A helical glutamate, hydrogen-bonded by both the first and third heavy-chain loops of the starting antibody Fv, is the most distinctive residue of this site. The target is a polymerase nucleotidyl transferase domain-containing protein from Kytococcus. All structures and binding effects described here are computed, not measured.

Target sequence: MLHTTPGRALARHRSELIALLARHGMTNPRVFGSVARREDVPGSDLDVLVDVTPQIDLLDLIDAAEEAEALLEVPVELVASRALRPGHEILRTAVAL

Starting Fv: VH: QVQLQQSDAELVKPGASVKISCKASGYTNTNYLMHWVKQKPEQGLEWIGYILVSSGLTKYNEKFKGKATLTADKSSSTAYMQLNSLTSEDSAVYFCKMNSLSYWGQGTTLTVSS VL: DIVMTQSQKFMSTSLGNRVSVTCKASQNIGTSLAWFQQKPGQSPKTLIYSASYRYSGVPDRFTGSGSGTDFTLTINNVQSEDLAEYFCQQYNSPPYTFGGGTKLEIK

A model of the two together, with the target as the first chain:
């Protein structure tokens, strides 16, 4: 697990991850951080930005991240776009899955 | 609502094996983790491991490798934990829980009696 | 392994009082900390997740605080139904370890 990069894990499981997030009501998934910059190494997080509706809460994000980590076998962080201030660098630089 | 129904209490002899089941109902997502937790009254709670029910992918607490084997039947939404080479130290209540924070089973009491 | 320490094994209080249960992590876990309540003969029930967020249906008198290594569950206006054992658990990294528990008695 720690022998693969998050970018490689994402490439192998892209469609599965998109479906997993959709089942949790999480749409428009985008990557940011080291994966978006192609600087990810073994042990790096996969950082994913998602859009959610108001009924989706932090517990849903925690559950989805845990499932994604199990699927991809790399650490995953999910961030809801509404948690970021308008104009945040992540919102401008995140790359669509 | 989601319910996790575990198999009945077990009374077994040292050296035997046991297989505890945990059936999920009321949940439409097949991609969930089933976690297993051991509880002894004086020793607290210990995380055993999880299984991703859709794929059979597992992760174990190193302490329980060789002791516990986690499996799942996706079609029946049932997870299983087999415990091998039982000793009195394995006497405990065992819980399943769906994902890390959400739903707990009712517990299965295992008594290993010489 | 991340060791979770609840230094008080037993606490006794009276109805209406405030009590605080502490939990220390052996290394920084950010806010990846949950609190559970377990009444005698029952399964654990989630009270707090992400260190400070109440799980659905949990009364406002339960509050969580802290980050990093030091965490506190505060029970305000203690009620008779709060007789239980309280556990913290980190979910920052496997193995997902629990504190040893704090039994709350109501006098």
């Amino acid at each position: 697990m720690l022998h693969t990069t998050p970018g490689r894990a994402l490439a192998r499981h892209r469609s599965e991850l998109i479906a997993l997030l959709a089942r949790h009501g999480m749409t428009n998934p985008r990557v940011f951080g080291s994966v978006a910059r192609r600087e990810d190494v073994p042990g790096s997080d996969l950082d994913v930005l998602v859009d959610v509706t108001p009924q989706i809460d932090l517990l849903d994000l925690i559950d989805a991240a845990e499932e994604a980590e199990a699927l991809l076998e790399v650490p995953v962080e999910l961030v809801a776009s509404r948690a970021l201030r308008p104009g945040h660098e992540i919102l401008r630089t995140a790359v669509a899955l | 609502q989601v319910q996790l129904q575990q198999s009945d209490a077990e009374l077994v002899k040292p050296g035997a094996s046991v297989k505890i089941s945990c059936k999920a109902s009321g949940y439409t997502n097949t991609n969930y983790l089933m976690h297993w937790v051991k509880q002894k009254p004086e020793q607290g709670l210990e995380w055993i491991g999880y299984i991703l029910v859709s794929s059979g992918l597992t992760k174990y607490n190193e302490k329980f490798k060789g002791k516990a084997t986690l499996t799942a039947d996706k079609s029946s939404s049932t997870a299983y934990m087999q415990l091998n080479s039982l000793t009195s130290e394995d006497s405990a209540v065992y819980f399943c829980k769906m994902n890390s924070l959400s739903y707990w089973g009712q517990g299965t009491t295992l008594t290993v009696s010489s | 392994d991340i060791v979770m320490t609840q230094s008080q094994k037993f606490m006794s209080t009276s109805l209406g009082n405030r009590v605080s249960v502490t939990c220390k992590a052996s290394q920084n876990i950010g806010t990846s900390l949950a609190w559970f309540q377990q009444k005698p003969g029952q399964s654990p029930k989630t009270l707090i997740y992400s260190a400070s967020y109440r799980y659905s249906g949990v009364p406002d008198r339960f509050t969580g605080s802290g980050s990093g290594t030091d965490f506190t569950l505060t029970i305000n206006n203690v009620q008779s139904e709060d007789l239980a054992e309280y556990f913290c658990q980190q979910y920052n990294s496997p193995p997902y370890t629990f504190g040893g528990g704090t039994k709350l008695e109501i006098k």

Numbering is sequential along each chain and follows no antibody scheme. The glutamate, target E66, bonds with heavy-chain H35 and S100. To one side, target L58, L59 and I62 form a hydrophobic patch covered by light-chain Y49, Y53 and Y55 and heavy-chain L101. To the other, target A70 meets heavy-chain L33 and Y50. Each step modifies the incumbent, the best design so far, and is compared with it.

Heavy-chain Y32N+L52W+S100R+S102H ranks far worse than the starting design. The variant cannot be placed reliably on the target, so its contacts are unknown. Of the original residues, only S100 is closely engaged, bonding to target E66 through backbone and side chain. Arginine may be too bulky there despite its complementary charge, but no single replacement can be blamed.

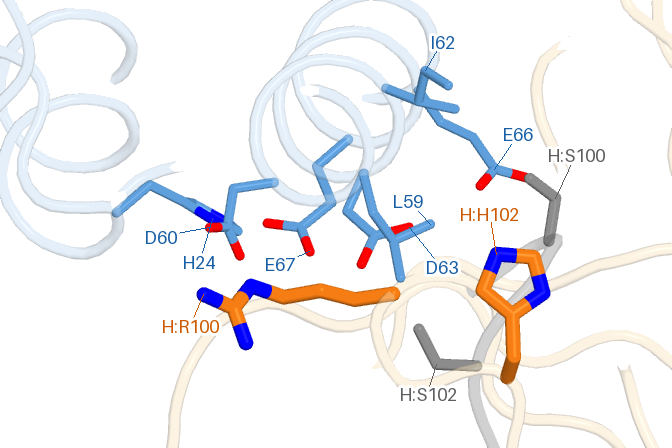
Heavy-chain S100R+S102H laid onto the earlier pose near target D60, D63 and E66, with old side chains gray, new ones orange and target residues blue. These views use one predicted model apiece and draw its polar contacts as dashes; the discussion ignores those that don't recur across predictions.

Light-chain S50G is predicted to be neutral. This CDR-L2 serine only grazes target L58 and I62, and glycine makes no consistent contact, so the serine side chain appears to contribute little. The starting design remains the incumbent.

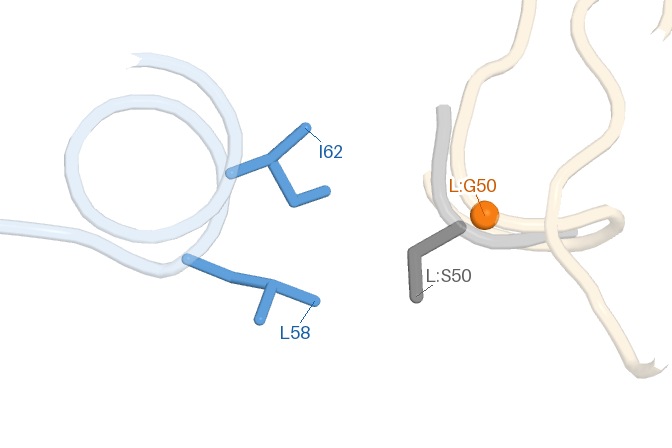
Light-chain S50G beside target L58 and I62.

Heavy-chain N99G+S100A+S102G is computed to be strongly unfavorable. The replacements strip CDR-H3 of the asparagine that bonds to target E67 and the hydroxyl that bonds to target E66, and no dependable pose remains. The combined loss of polar groups, or the flexibility of the added glycines, could be responsible.

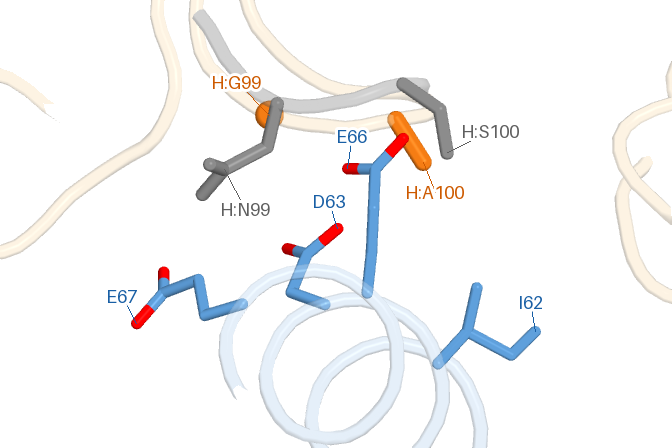
Heavy-chain S100A+N99G with target D63, E66 and E67.

Heavy-chain S102R ranks far better and becomes the incumbent. Serine at this CDR-H3 position scarcely reaches target D63, whereas arginine lies against target L59 and D63 and forms salt bridges with target D60 and D63. The gain belongs to this replacement alone, probably because the long side chain covers the edge of the hydrophobic patch while bringing a positive charge to the aspartates.

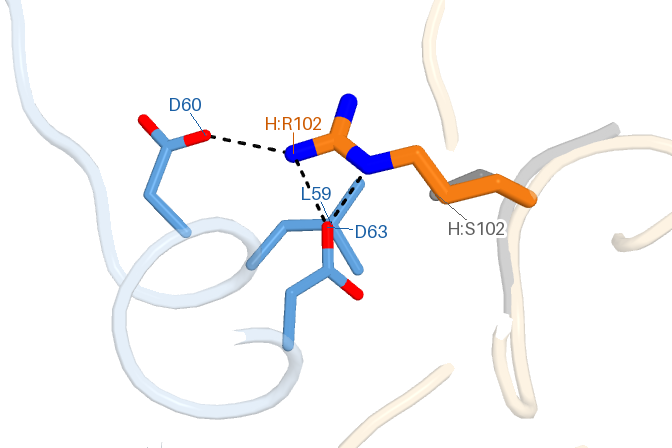
Heavy-chain S102R with target L59, D60 and D63.

Heavy-chain Y50K is predicted to be strongly deleterious. The CDR-H2 tyrosine rests on target A70, and with lysine the complex has no reliable pose. A flexible, charged side chain is probably a poor substitute for a ring against alanine, even on an acidic helix.

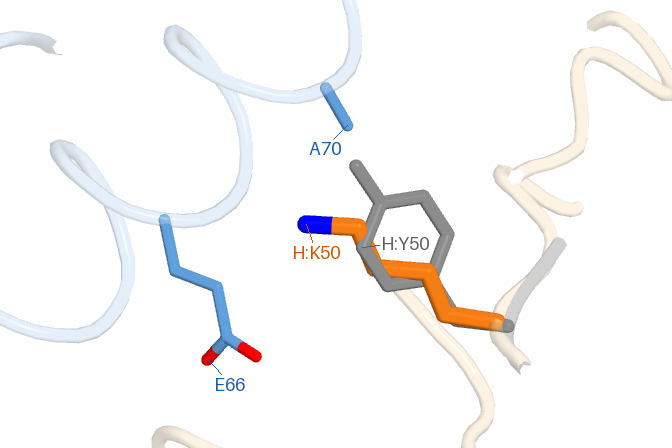
Heavy-chain Y50K superimposed on the earlier pose, near target E66 and A70.

Heavy-chain Y50F+L57Y+N99G also ranks far worse. Phenylalanine keeps the contact with target A70, while the new tyrosine at position 57 meets target A70 and E73 in place of L71. Glycine gives up the hydrogen bond to target E67, and heavy-chain L52 loses target L71. These changes are concentrated at one end of the helix, but their individual costs are not separated.

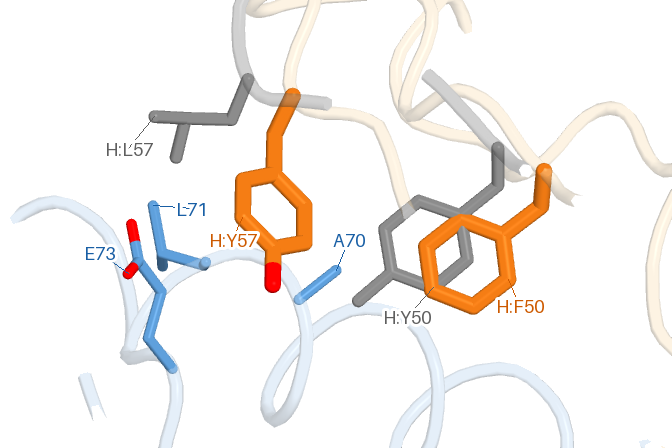
Heavy-chain L57Y+Y50F with target A70, L71 and E73.

Heavy-chain N29G+N99K+S100D+R102N is computed to be highly unfavorable. No trustworthy pose is obtained. The variant removes the arginine that pairs with target D60 and D63 and puts a carboxylate where serine bonds to target E66. Lost attraction and added repulsion are both plausible causes.

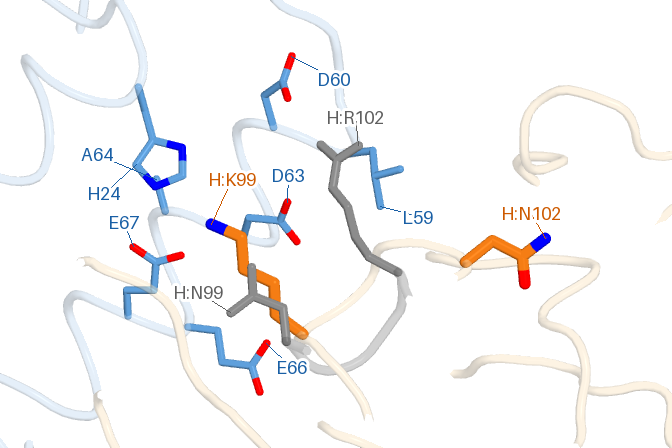
Heavy-chain N99K+R102N laid onto the earlier pose, near target D60, D63 and E67.

Heavy-chain L33I+L101F+R102S with light-chain S50P ranks far below the incumbent. The binding arrangement is again uncertain. Reverting R102 undoes the earlier gain, and the other replacements reshape residues facing target E66 and the hydrophobic patch, at a cost that cannot be apportioned.

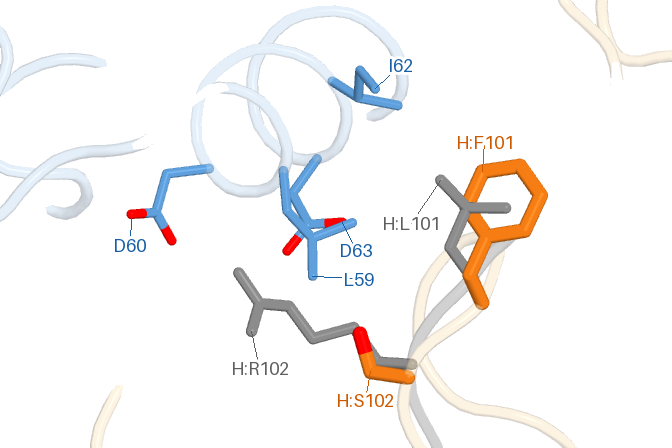
Heavy-chain R102S+L101F overlaid on the earlier pose, with target L59, D60, I62 and D63.

Heavy-chain N99G alone is predicted to be neutral and is not retained. Glycine loses the bond to target E67 and only brushes target D63 and E66, while heavy-chain L52 shifts from target A70 and L71 to E67. The asparagine thus seems dispensable when R102 is present. The penalty of heavy-chain Y50F+L57Y+N99G therefore probably involves its CDR-H2 replacements.

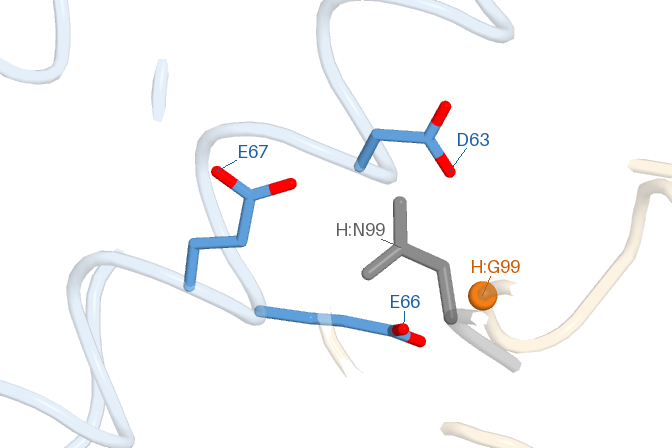
Heavy-chain N99G with target D63, E66 and E67.

For heavy-chain Y32I+S100Y+R102K, the prediction is strongly deleterious. Lysine preserves the charge at position 102, yet the variant has no well-defined pose. A tyrosine at position 100 may crowd target E66, so the result does not establish whether lysine can stand in for arginine.

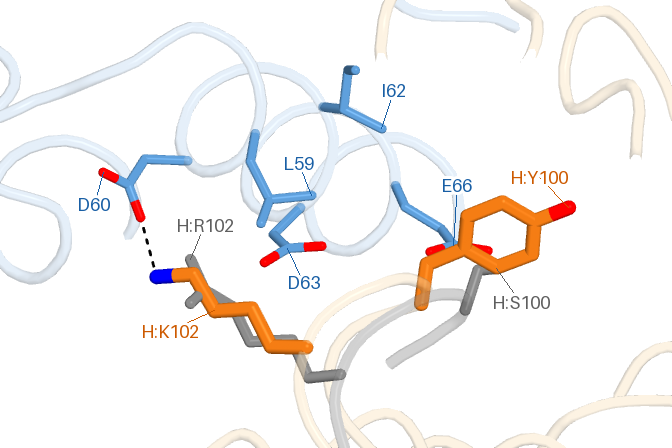
Heavy-chain R102K+S100Y with target D60, D63 and E66.

Light-chain S50L ranks about level with the incumbent, which stays. Leucine sits against target L58 and I62 more fully than serine does. Heavy-chain L52 also gains contact with target E67, and heavy-chain N99 bonds to target D63. The added contacts bring no computed advantage, and with glycine also neutral, this position appears tolerant.

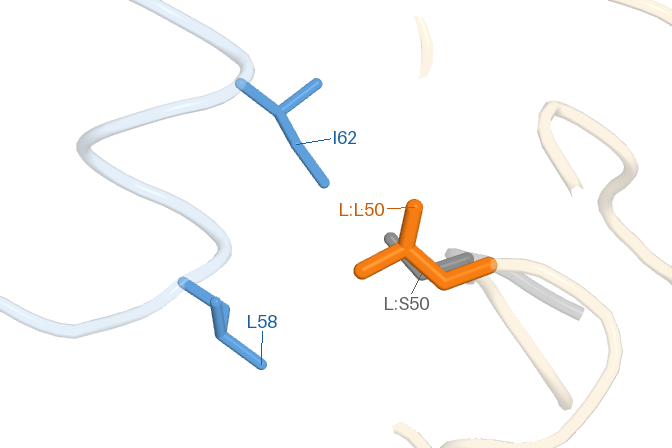
Light-chain S50L against target L58 and I62.

Heavy-chain L33V+L57W with light-chain Y49L is computed to be very unfavorable. The original residues contact target E66, L71 and the hydrophobic patch, respectively, and the variant cannot be positioned with confidence. Shrinking two side chains while enlarging another may spoil the fit along the helix.

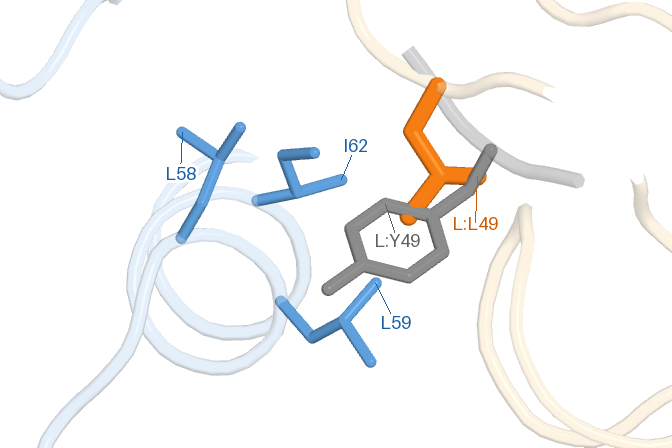
Light-chain Y49L with target L58, L59 and I62.

Light-chain Y49W ranks worse. At this framework position, tryptophan contacts target L58, L59 and I62 just as tyrosine does, so the contacts do not explain the decline. The larger ring may fit less well, or the hydroxyl may matter.

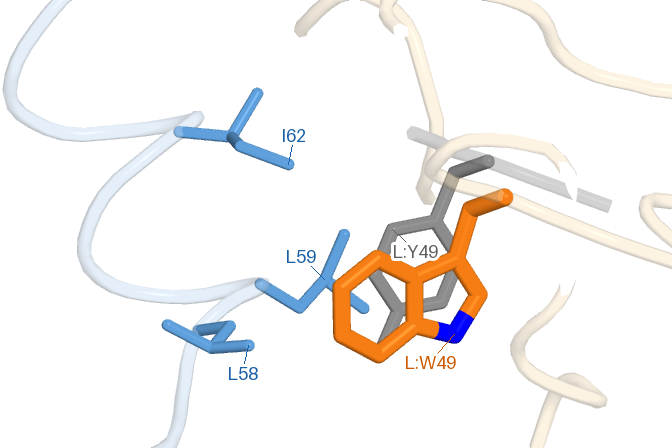
Light-chain Y49W against target L58, L59 and I62.

Heavy-chain L57I+S100A with light-chain P94Y is predicted to be beneficial, and all three replacements are carried forward. Isoleucine keeps target L71 and adds E73. Alanine loses the side-chain bond to target E66 but preserves the backbone bond, and the new CDR-L3 tyrosine lightly touches target E66 and E69. Heavy-chain N31 gains a hydrogen bond to target R23, while heavy-chain N99 loses its packing against target D63. No replacement can be credited individually, but the hydroxyl at heavy-chain position 100 is evidently not required in this setting.

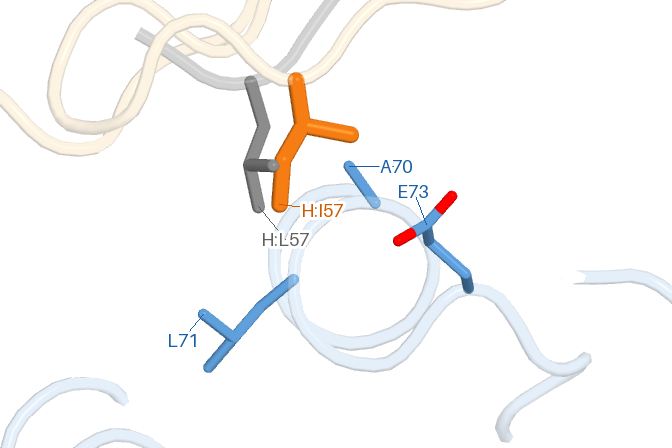
Heavy-chain L57I with target A70, L71 and E73.

Heavy-chain N29F+V53A+N99G+L101V ranks better and becomes the incumbent. Neither F29 nor A53 contacts the target consistently, glycine gives up the bond to target E67, and valine only skims target L59, where leucine covered L59 and I62. The gains lie elsewhere: heavy-chain N31 forms a backbone hydrogen bond with target H24, heavy-chain Y32 meets target D63, and heavy-chain L52 moves from target A70 and L71 to E67. Heavy-chain L33 loses target A70. The benefit may be indirect, arising from how the loops settle, and cannot be assigned to one replacement.

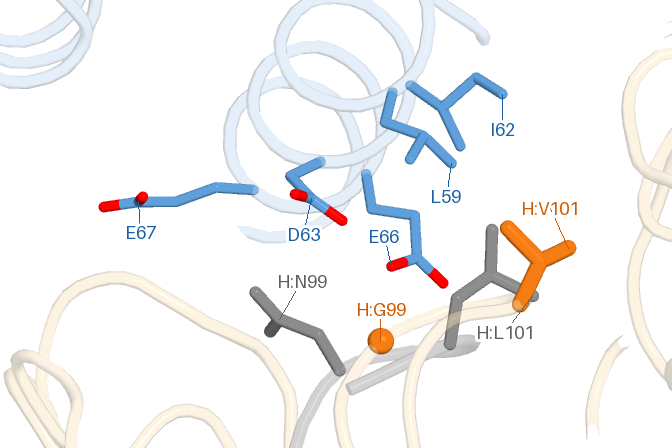
Heavy-chain N99G+L101V with target L59, I62, D63, E66 and E67.

Heavy-chain H35N with light-chain Y49W+S50I is computed to be strongly unfavorable. Both new light-chain residues lie against the hydrophobic patch, but the shorter asparagine loses the histidine's hydrogen bond to target E66. Heavy-chain A100 also stops packing against target E66, and light-chain Y94 against target E69. A weakened hold on E66 is a likely contributor, although Y49W already ranks worse on its own.

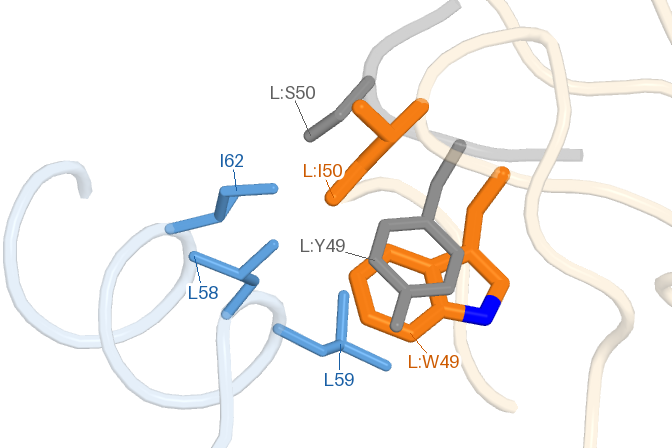
Light-chain Y49W+S50I with target L58, L59 and I62.

Light-chain Y53L is predicted to be neutral, leaving the incumbent in place. Leucine maintains the contact with target L58, which suggests that this CDR-L2 position needs nonpolar surface and not specifically a ring.

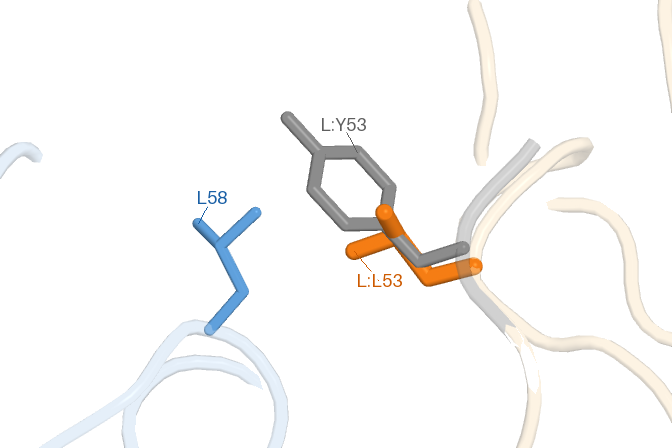
Light-chain Y53L beside target L58.

Heavy-chain Y50H with light-chain S50I+Y55I+Y94F ranks worse. H50, I55 and F94 keep their predecessors' contacts with target A70, L59 and E69, respectively, and I50 covers target L58 and I62. Around them, heavy-chain L33 replaces heavy-chain I57 on target A70, light-chain Y49 trades target L58 for I62, and heavy-chain A100 no longer packs against target E66. These rearrangements point to no clear cause.

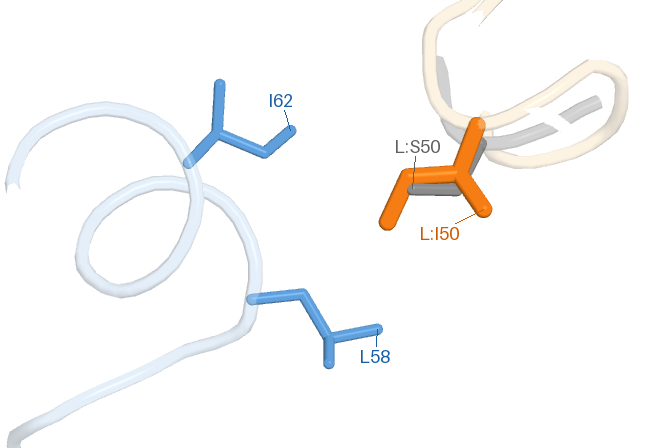
Light-chain S50I with target L58 and I62.

The best design overall carries heavy-chain N29F+V53A+L57I+N99G+S100A+L101V+S102R and light-chain P94Y. It ranks far better than the starting design, and its interface is predicted with confidence.

Final Fv: VH: QVQLQQSDAELVKPGASVKISCKASGYTFTNYLMHWVKQKPEQGLEWIGYILASSGITKYNEKFKGKATLTADKSSSTAYMQLNSLTSEDSAVYFCKMGAVRYWGQGTTLTVSS VL: DIVMTQSQKFMSTSLGNRVSVTCKASQNIGTSLAWFQQKPGQSPKTLIYSASYRYSGVPDRFTGSGSGTDFTLTINNVQSEDLAEYFCQQYNSYPYTFGGGTKLEIK

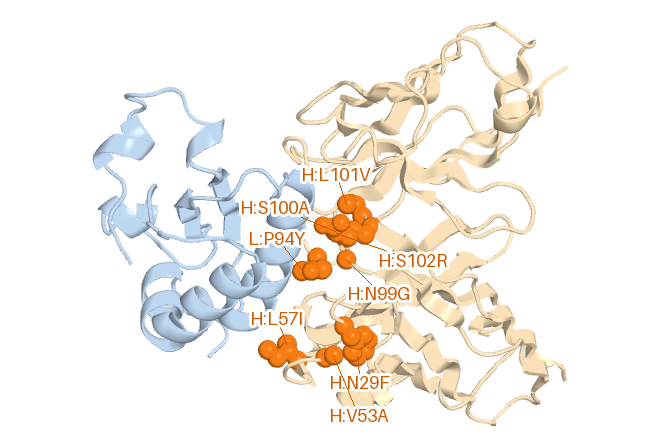
The final complex, with the target pale blue, the binder pale orange and side chains that differ from the start shown as orange spheres.

The predictions favor a binder that answers the target's acidic residues at specific points. The clearest preference is for arginine at heavy-chain position 102, paired with target D60 and D63. Target E66 is held by hydrogen bonds from heavy-chain H35, light-chain Y96 and the backbone of heavy-chain A100. Position 100 is best kept small, since arginine, aspartate and tyrosine appear there only in combinations that rank far worse.

Nonpolar and aromatic side chains carry most of the remaining interface. Light-chain Y49, Y53, Y55 and Y91 cover target L58, L59 and I62, heavy-chain Y50 and I57 cover target A70, and light-chain Y94 meets target E69. At the edge, polar heavy-chain N31 bonds to target R23 and H24. Light-chain position 50 tolerates glycine or leucine, and light-chain position 53 accepts leucine. The predictions argue against lysine at heavy-chain position 50, tryptophan at light-chain position 49 and, less directly, the loss of heavy-chain H35. Extra hydrophobic contact does not by itself improve predicted binding.